The binder covered a stretch of Cathepsin X, a cysteine protease, here from Rhabditomorpha. This surface was made of exposed strands and neighbouring loops, with many aromatic and aliphatic side chains. All structures and binding outcomes described here were computed, not measured.

Target sequence, possibly a single domain: MIPTCFFSECDPYNRCGSCWPGECFSIRNYTLYKVSEYGSVRGYEKMKAEIYHKGPIACGIAATKAFETYAGGIYKEVTDEDIDHIISVHGWGVDHETGVEYWIGRNSWGQPWGENGWFKVVTSQYKNAGSKYNLKIEEDCVWADPIV

Starting design, a 94-residue minibinder: HRRIVRVRDEMKIFRLPNDDDDGDVRAFVILFITFIYDDGSKDIVLVLPNLTFRPGATALSFTFPQDGYTVRVTIFRDLETGEFSRRIEATENN

In silico complex, binder last:
């Protein structure tokens, strides 16, 4: 019988159309963008500059179990967890009653989570503590300039 | 026709929560691919795939066109370590 597969390099078990033990399936849900430039940004001052001049950036956070139940307000948590989740940071604000500064972020966990899918988390200025309270949100961000 | 002389890439990949009890591993990818051509020009493409690895799956792939080439991206998952890697191949169209 003539094999119907043409991708034998993706078939460690000699099975047509798959990269077993897993699969070389076509990924159907992806988006392509042409960009002119991209880069990394990290740290409180550079994040503010990038967001101010070019808009939202993508940042990694430590998505803790406690954060999964966030329902509103200005979040702060001490954690040793590594960055394992990505969100977008759109801006920052200051709570005028407390003086606490926070990032404004958009999560991917749906509109029921957080503040209609949004969240606020302290900046590194909180207690002058750096990344201690903010899920490491300032440590690993990326930006890209789309070609339109 | 410009010819690709080099392909570079940079990938960040994040495991997504999976509330289903199906053993799938779901992930989100930020992949930048830089195509460098023989005339000195370059193009940068940002690819944002969502991945679902079935139990035991070690690779997922997709293709897209790039200026007379078919580009295949394969994303691998090591079953023992859980680490991800990738391979990017550009094949000139006929």
């Amino acid at each position: 019988m003539i094999p119907t597969c043409f991708f034998s390099e993706c078939d460690p078990y000699n099975r047509c159309g798959s990269c077993w033990p897993g699969e070389c399936f076509s990924i159907r849900n992806y988006t392509l963008y042409k960009v002119s430039e991209y880069g990394s940004v990290r740290g409180y001052e550079k994040m503010k500059a990038e967001i101010y001049h070019k808009g939202p950036i993508a940042c990694g956070i430590a998505a803790t179990k406690a954060f999964e139940t966030y329902a509103g307000g200005i979040y702060k948590e001490v954690t040793d967890e590594d960055i394992d989740h990505i969100i977008s940071v759109h801006g920052w604000g200051v709570d005028h009653e407390t003086g606490v500064e926070y990032w404004i972020g958009r999560n991917s966990w749906g509109q029921p989570w957080g503040e209609n899918g949004w969240f606020k988390v302290v900046t590194s200025q909180y207690k002058n503590a750096g990344s201690k309270y903010n899920l490491k949100i300032e440590e690993d961000c990326v930006w890209a300039d789309p070609i339109v | 026709h410009r010819r690709i002389v080099r392909v570079r890439d940079e990938m960040k990949i994040f495991r997504l929560p999976n509330d289903d009890d199906d053993g799938d591993v779901r992930a989100f990818v930020i992949l930048f691919i830089t195509f460098i051509y023989d005339d000195g020009s370059k193009d940068i493409v940002l690819v944002l795939p969502n991945l679902t690895f079935r139990p035991g799956a070690t690779a997922l792939s997709f293709t897209f066109p790039q200026d007379g080439y078919t580009v295949r991206v394969t994303i691998f998952r090591d079953l023992e370590t859980g680490e991800f890697s990738r391979r990017i191949e550009a094949t000139e169209n006929n």

The binder's third strand paired with the target's backbone from T31 to V35, while its first, second and fourth strands added side-chain contacts. Each round changed binder residues in the current lead, initially the starting design, and was judged against that lead.

## Round 1: F32D and T34Y

F32D and T34Y were evaluated together, and this binder was predicted to bind far more weakly than the lead. In the second strand, F32 had rested against the target's Y38 and A144, while T34 only grazed Y38. The variant could not be placed reliably, perhaps because aspartate put a charge on a nonpolar patch. The starting design stayed.

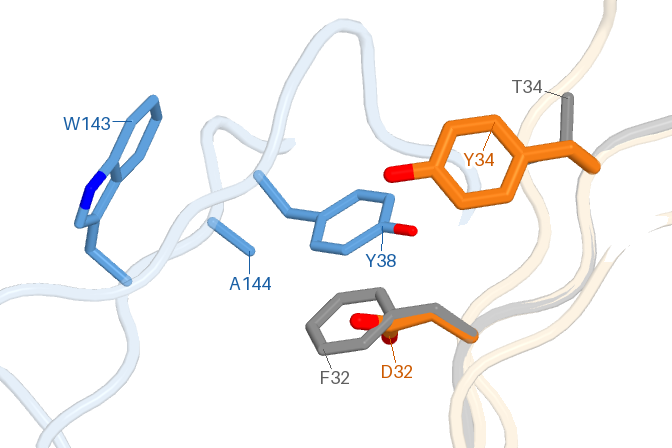
F32D and T34Y laid onto the earlier pose near target Y38, W143 and A144, with old side chains gray, new ones orange and target residues blue. These views use one predicted model apiece and draw its polar contacts as dashes; only those that persist from model to model count as bonds in the text.

## Round 2: P17M, L60H and F62Y

With P17M, L60H and F62Y, predicted binding went down. In the fourth strand, L60 and F62 had both covered the target's I27. In the shifted complex, H60 met target F25 instead and Y62 kept only target Y30, while loop residue M17 found no lasting partner. Uncovering the hydrophobic I27 may have been the cost, and the lead was unchanged.

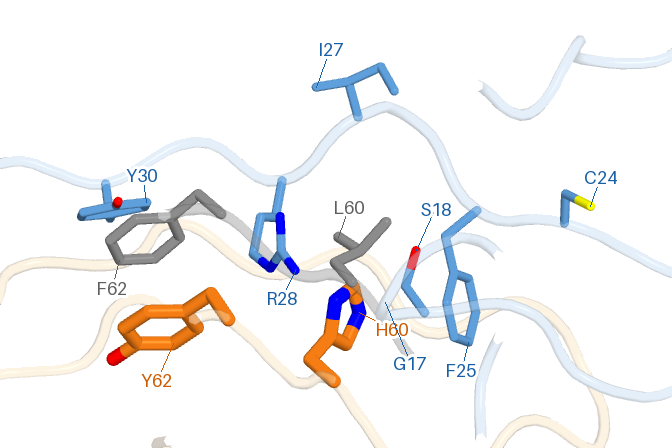
L60H and F62Y beside target F25, I27 and Y30.

## Round 3: I30M, L46M and F64H

The modelled interaction of the I30M, L46M and F64H variant lost strength against the lead. The binder moved, but M30 still met target I86 and H64 still met target L32. M46 kept its backbone hydrogen bond and side-chain contact with target Y33, and added V35. These contacts did not explain the loss. None of the changes was kept.

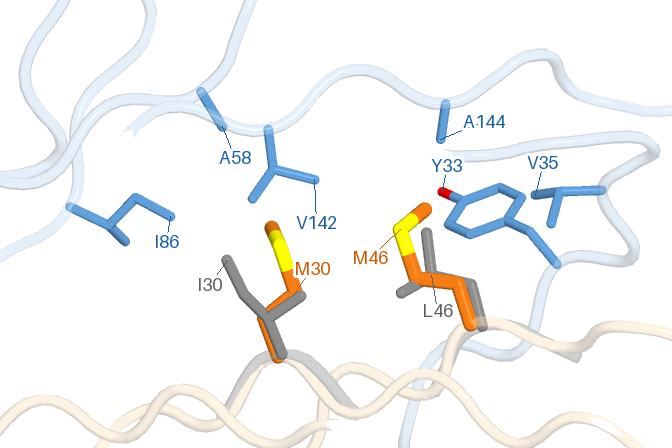
L46M and I30M among target Y33, V35 and I86.

## Round 4: V47A, L48I and A57G

For V47A, L48I and A57G, the computed call was that binding stayed about flat. In the third strand, I48 preserved leucine's backbone bond to target T31 and its contact with Y33. The smaller A47 largely let go of target L32, and loop residue G57 brushed F25 as the binder resettled. The combination seemed tolerated but did not replace the lead.

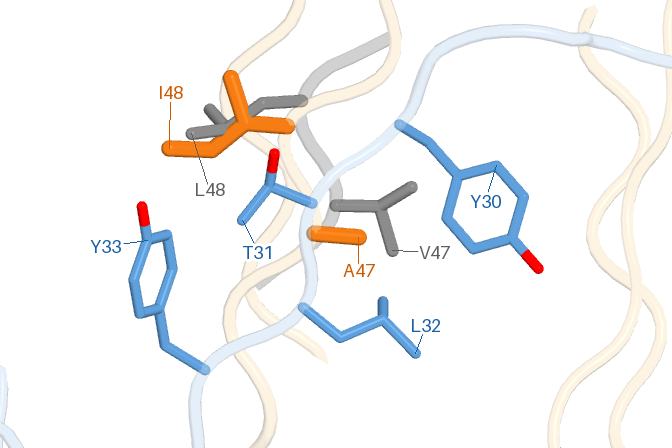
L48I and V47A along target T31, L32 and Y33.

## Round 5: F14Q and P49Q

Evaluation of F14Q with P49Q predicted weaker binding. The first-strand F14 had spanned the target's I83 through I86, whereas Q14 reached only H85 and I86. Q49 gained hydrogen bonds to the target backbone at N29 and T31, but the binder moved and its E10 lost a hydrogen bond to target Y38. The new polar contacts apparently could not offset the losses, so both changes were dropped.

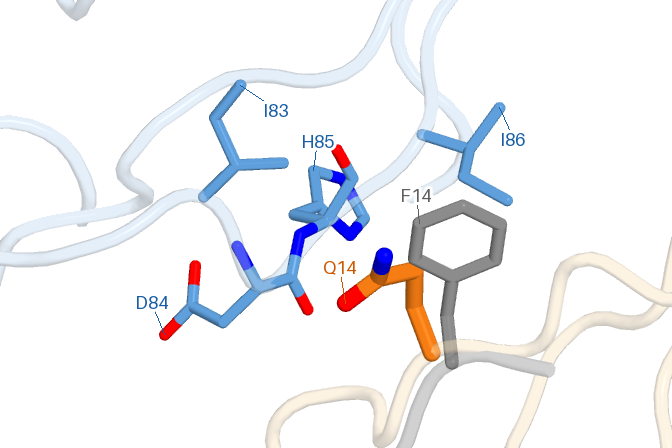
F14Q beside target I83, D84, H85 and I86.

## Round 6: F14Y, P49A and F62L

Under F14Y, P49A and F62L, predicted binding rose. Y14 kept an aromatic ring against the target's D84, H85 and I86, and L62 retained target I27 and Y30. A49 settled against target Y30, which proline had only skimmed. The binder also shifted, bringing its L46, N50 and L60 against target V35, N29 and F25, respectively.

Proline lacks a backbone NH and fits poorly in strands, so removing it may have helped, though no change was tested alone. All three entered the new lead.

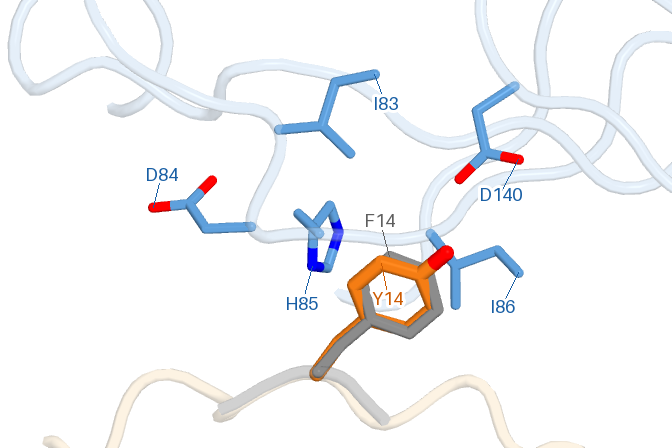
F14Y near target I83, D84, H85, I86 and D140.

## Round 7: Y14S, F32D and R87M

The Y14S, F32D and R87M variant lost much of its predicted strength against the current lead, and no dependable arrangement emerged. R87, in the sixth strand, had hardly reached target F7. The likelier cause was the removal of the rings that had covered target D84 to I86 (Y14) and target Y38 and A144 (F32). The lead stood.

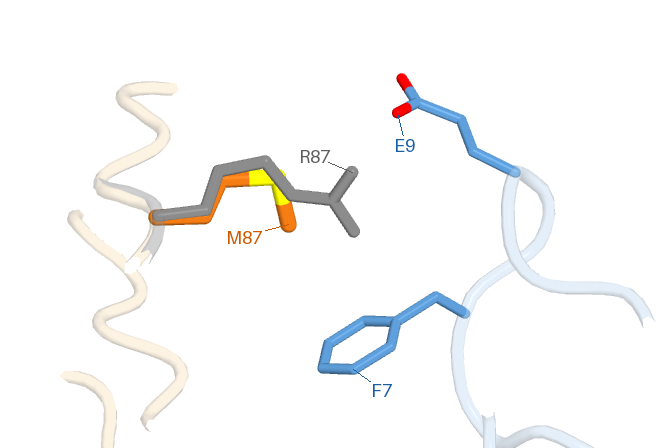
R87M laid onto the earlier pose near target F7 and E9.

## Round 8: F32Y, T58D and R72L

The prediction for F32Y, T58D and R72L was that binding was down. Y32 still met target Y38 but no longer A144, suggesting that the added hydroxyl suited this nonpolar spot poorly. Binder positions 58 and 72 had no stable target contact before or after. The repositioned binder gained a salt bridge from D19 to target K65, but the variant was set aside.

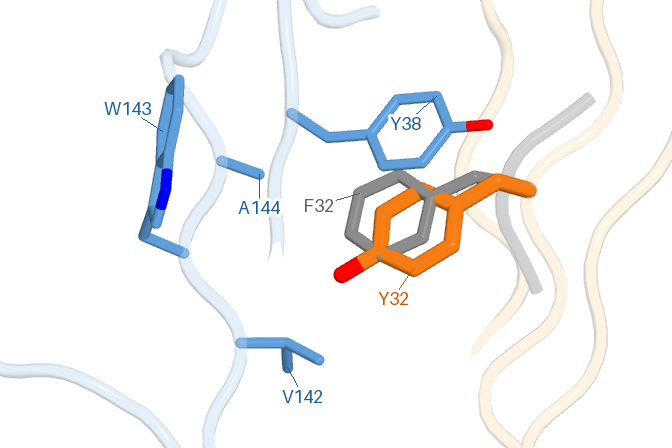
F32Y near target Y38, V142, W143 and A144.

## Round 9: L51I and I88V

When L51I and I88V were evaluated, the binder was expected to bind more strongly than the lead. At the end of the third strand, I51 met target I27 as leucine had, while position 88 remained without a steady partner. A shift brought binder V45 against target L32. Beta-branched isoleucine favors strands and may have steadied this one, but the contacts explained little. Both changes were carried forward.

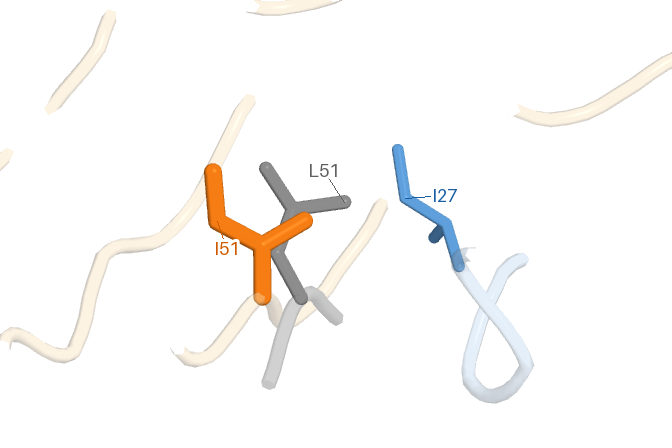
L51I against target I27.

## Round 10: F32Y and T74L

Computed binding fell with F32Y and T74L. L74, in the fifth strand, made only a faint new contact with target C24, and binder I75 reached target I27. Y32 again kept target Y38 and lost A144. Seeing the same loss with different accompanying changes strengthened the inference that this position preferred phenylalanine. The lead was retained.

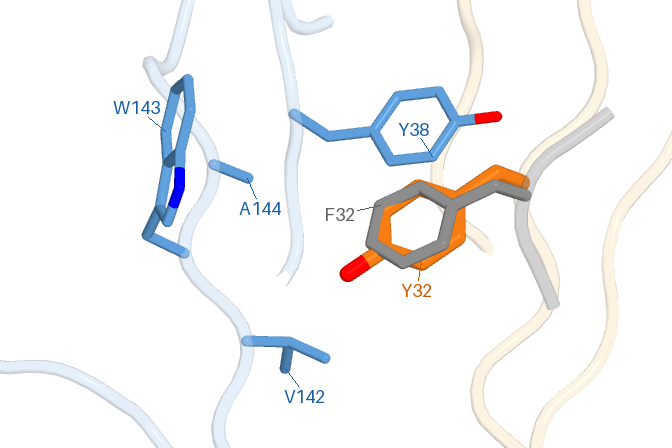
F32Y beside target Y38 and A144.

## Round 11: Y14I, I44G and L62F

With Y14I, I44G and L62F, the modelled interaction lost a great deal of strength, and the binder had no reliable placement. In the current lead, Y14 lay against target I83, D84 and I86 and now hydrogen-bonded to D140, which an isoleucine side chain cannot do. Glycine removed the side chain that had covered target V35 and Y38, and may have loosened the paired strand. The share due to F62 was unclear, and all three were discarded.

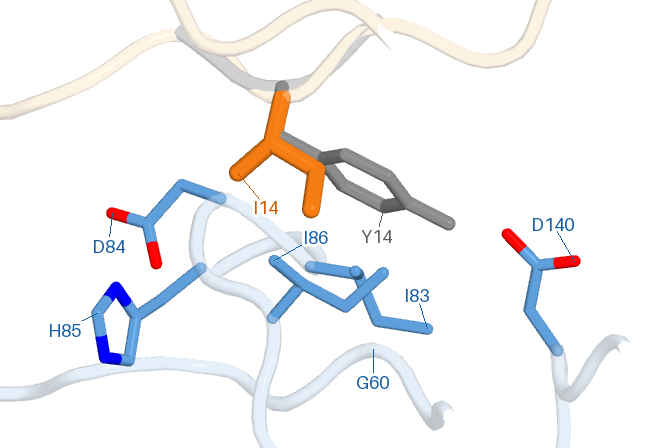
Y14I laid onto the earlier pose near target I83, D84, I86 and D140.

## Round 12: Y14L, V45F and L46A

The call on Y14L, V45F and L46A was a predicted drop in binding. L14 kept target I83 and I86 but lost D84 and the hydrogen bond to D140. A46 preserved its backbone bond to target Y33 while giving up side-chain contact with Y33 and V35. Binder F45 and D43 both reached target K34, the latter through a salt bridge, but this apparently did not compensate. The lead held.

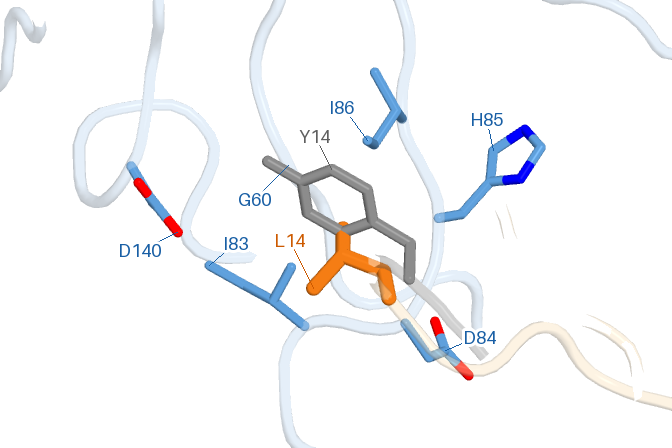
Y14L near target I83, D84, I86 and D140.

## Round 13: K12P, A49P and L62F

Evaluated together, K12P, A49P and L62F gave a binder predicted to bind far more weakly. P12 still touched target V142 but lost lysine's salt bridge to D140, and in the displaced binder Y14 came away from target I83, D84 and I86. P49 only skimmed target I27 and Y30, while F62 kept leucine's partners. Prolines in the first and third strands plausibly distorted the sheet, and the variant was not kept.

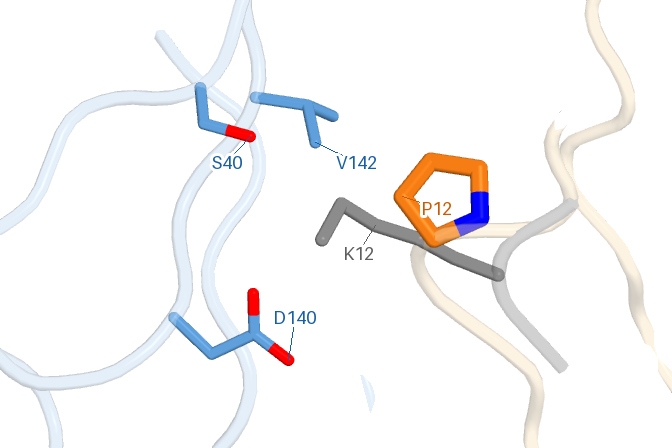
K12P near target S40, D140 and V142.

## Round 14: I30R, L46R and F64L

Predicted binding went down sharply with I30R, L46R and F64L. R30 left target I86 for V142 and a salt bridge with D140, while binder K12 lost V142. R46 held target Y33 but lost V35, and L64 still met target L32. Charged side chains probably fitted poorly among these hydrophobic residues, even with a new salt bridge. The lead remained.

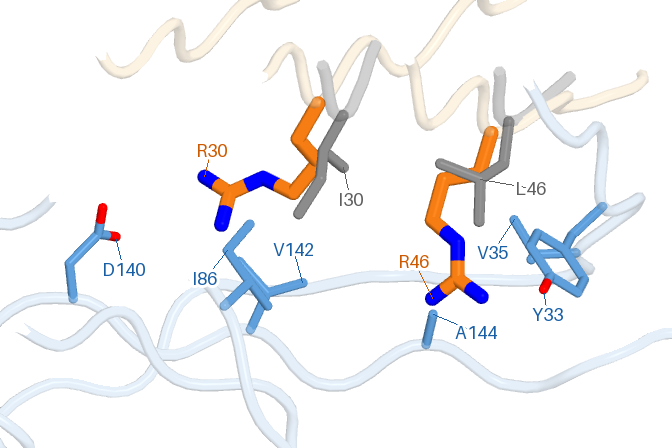
L46R and I30R among target Y33, V35, I86, D140 and V142.

## Round 15: T58I, L60V and L62R

The computed interaction of the T58I, L60V and L62R variant lost strength. I58 reached target I2 and P3, and R62 added a hydrogen bond to target Y30 while keeping leucine's contacts. However, V60 kept only I27 and released target F25, and binder S61 lost its backbone bond to F25. That loosening may have outweighed the gains, and the changes were dropped.

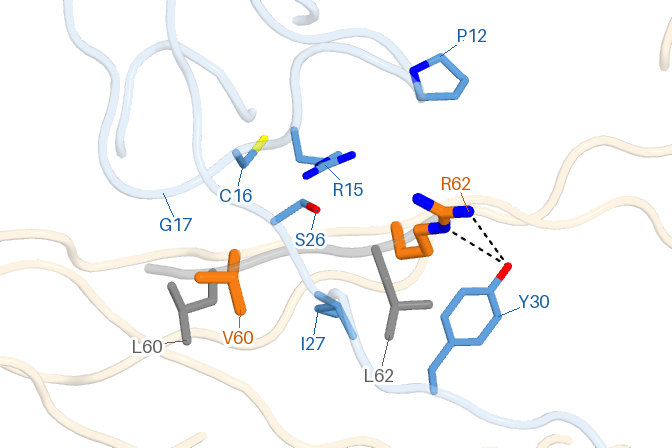
L62R and L60V near target S26, I27 and Y30.

## Round 16: A27P, A57M and L60G

For A27P, A57M and L60G, the predicted call was that binding was up. G60 gave up most of leucine's contact with target F25 and I27, but M57 reached F25 from its loop, where alanine had had no steady partner. As the binder shifted, its I51 and F53 also met F25, and its T63 formed a backbone hydrogen bond to target Y30. P27, in another loop, made no lasting contact.

Removing the side chain at 60 may have made room for others to gather around F25, though the changes were not separated. This variant became the lead.

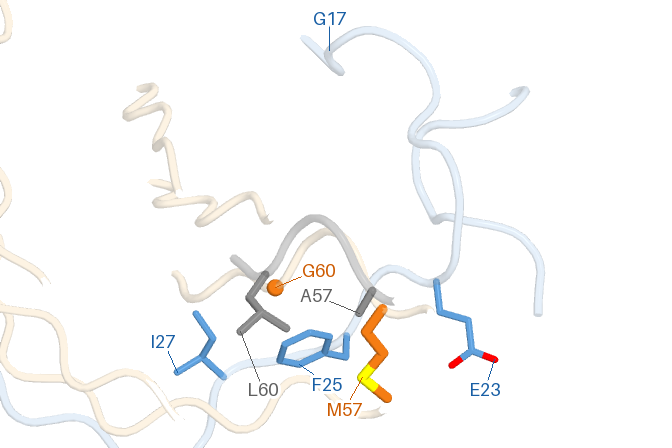
L60G and A57M around target E23, F25 and I27.

## Round 17: I44F, L46F and A49L

I44F, L46F and A49L were evaluated, and binding was predicted to be far weaker. Both phenylalanines kept their backbone bonds and spread further, F44 to target S36 and E37, and F46 to target Y38 and A144. L49 added target I27. Yet the binder moved: its F32 lost A144, its K12 lost V142 and its T63 lost the bond to Y30. The larger side chains probably crowded out established contacts, and the lead stayed.

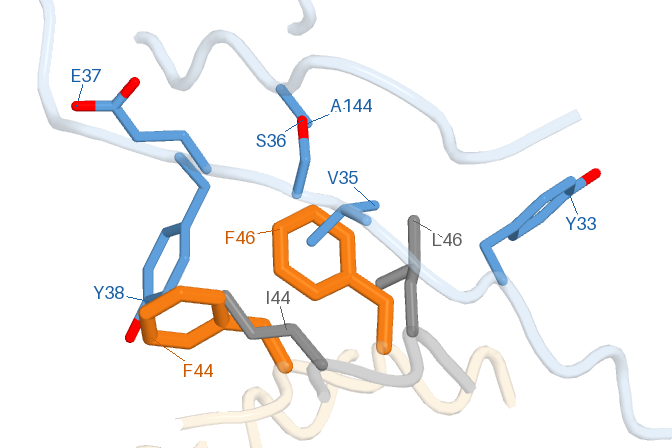
I44F and L46F along target Y33, V35, Y38 and A144.

## What the target wanted

The best design came from round 16 and was predicted to bind far more strongly than the start, with a confidently modelled interface. It carried F14Y, A27P, P49A, L51I, A57M, L60G, F62L and I88V.

Final sequence: HRRIVRVRDEMKIYRLPNDDDDGDVRPFVILFITFIYDDGSKDIVLVLANITFRPGMTAGSLTFPQDGYTVRVTIFRDLETGEFSRRVEATENN

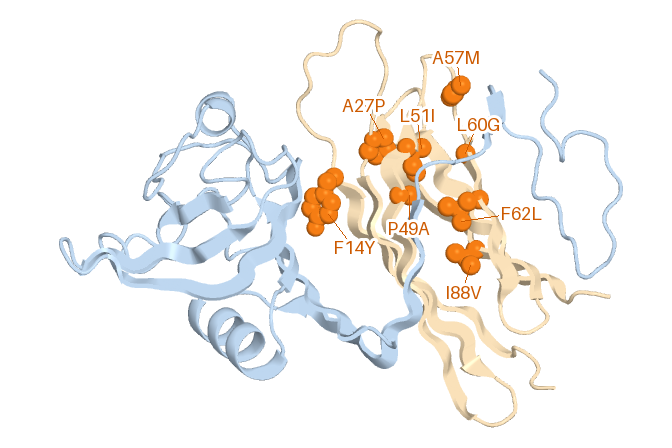
The final complex, with the target pale blue, the binder pale orange and side chains that differ from the start as orange spheres.

The predictions favored backbone pairing supported by well-fitted hydrophobic side chains. Binder I44, L46, L48 and N50 paired with target V35, Y33, T31 and N29, while binder T58, A59 and S61 bonded along target E23 to I27. Medium aliphatic residues suited binder positions 44 and 46, and a small alanine suited 49.

On one flank, the models preferred phenylalanine at binder position 32 for target Y38 and A144, tyrosine at 14 for target I83, D84, I86 and D140, and lysine at 12 for a salt bridge to D140. On the other, they favored nonpolar I51, F53 and M57 around target F25, with glycine at 60 and leucine at 62 over target I27 and Y30. Because changes came in groups, these preferences remained inferences.

The predictions argued against charges at binder positions 30, 32 and 46, losing the ring at 14, prolines in the contacting strands, and either stripping or enlarging the side chains at 44 and 46. Extra contacts counted for little when they displaced those already holding the interface together.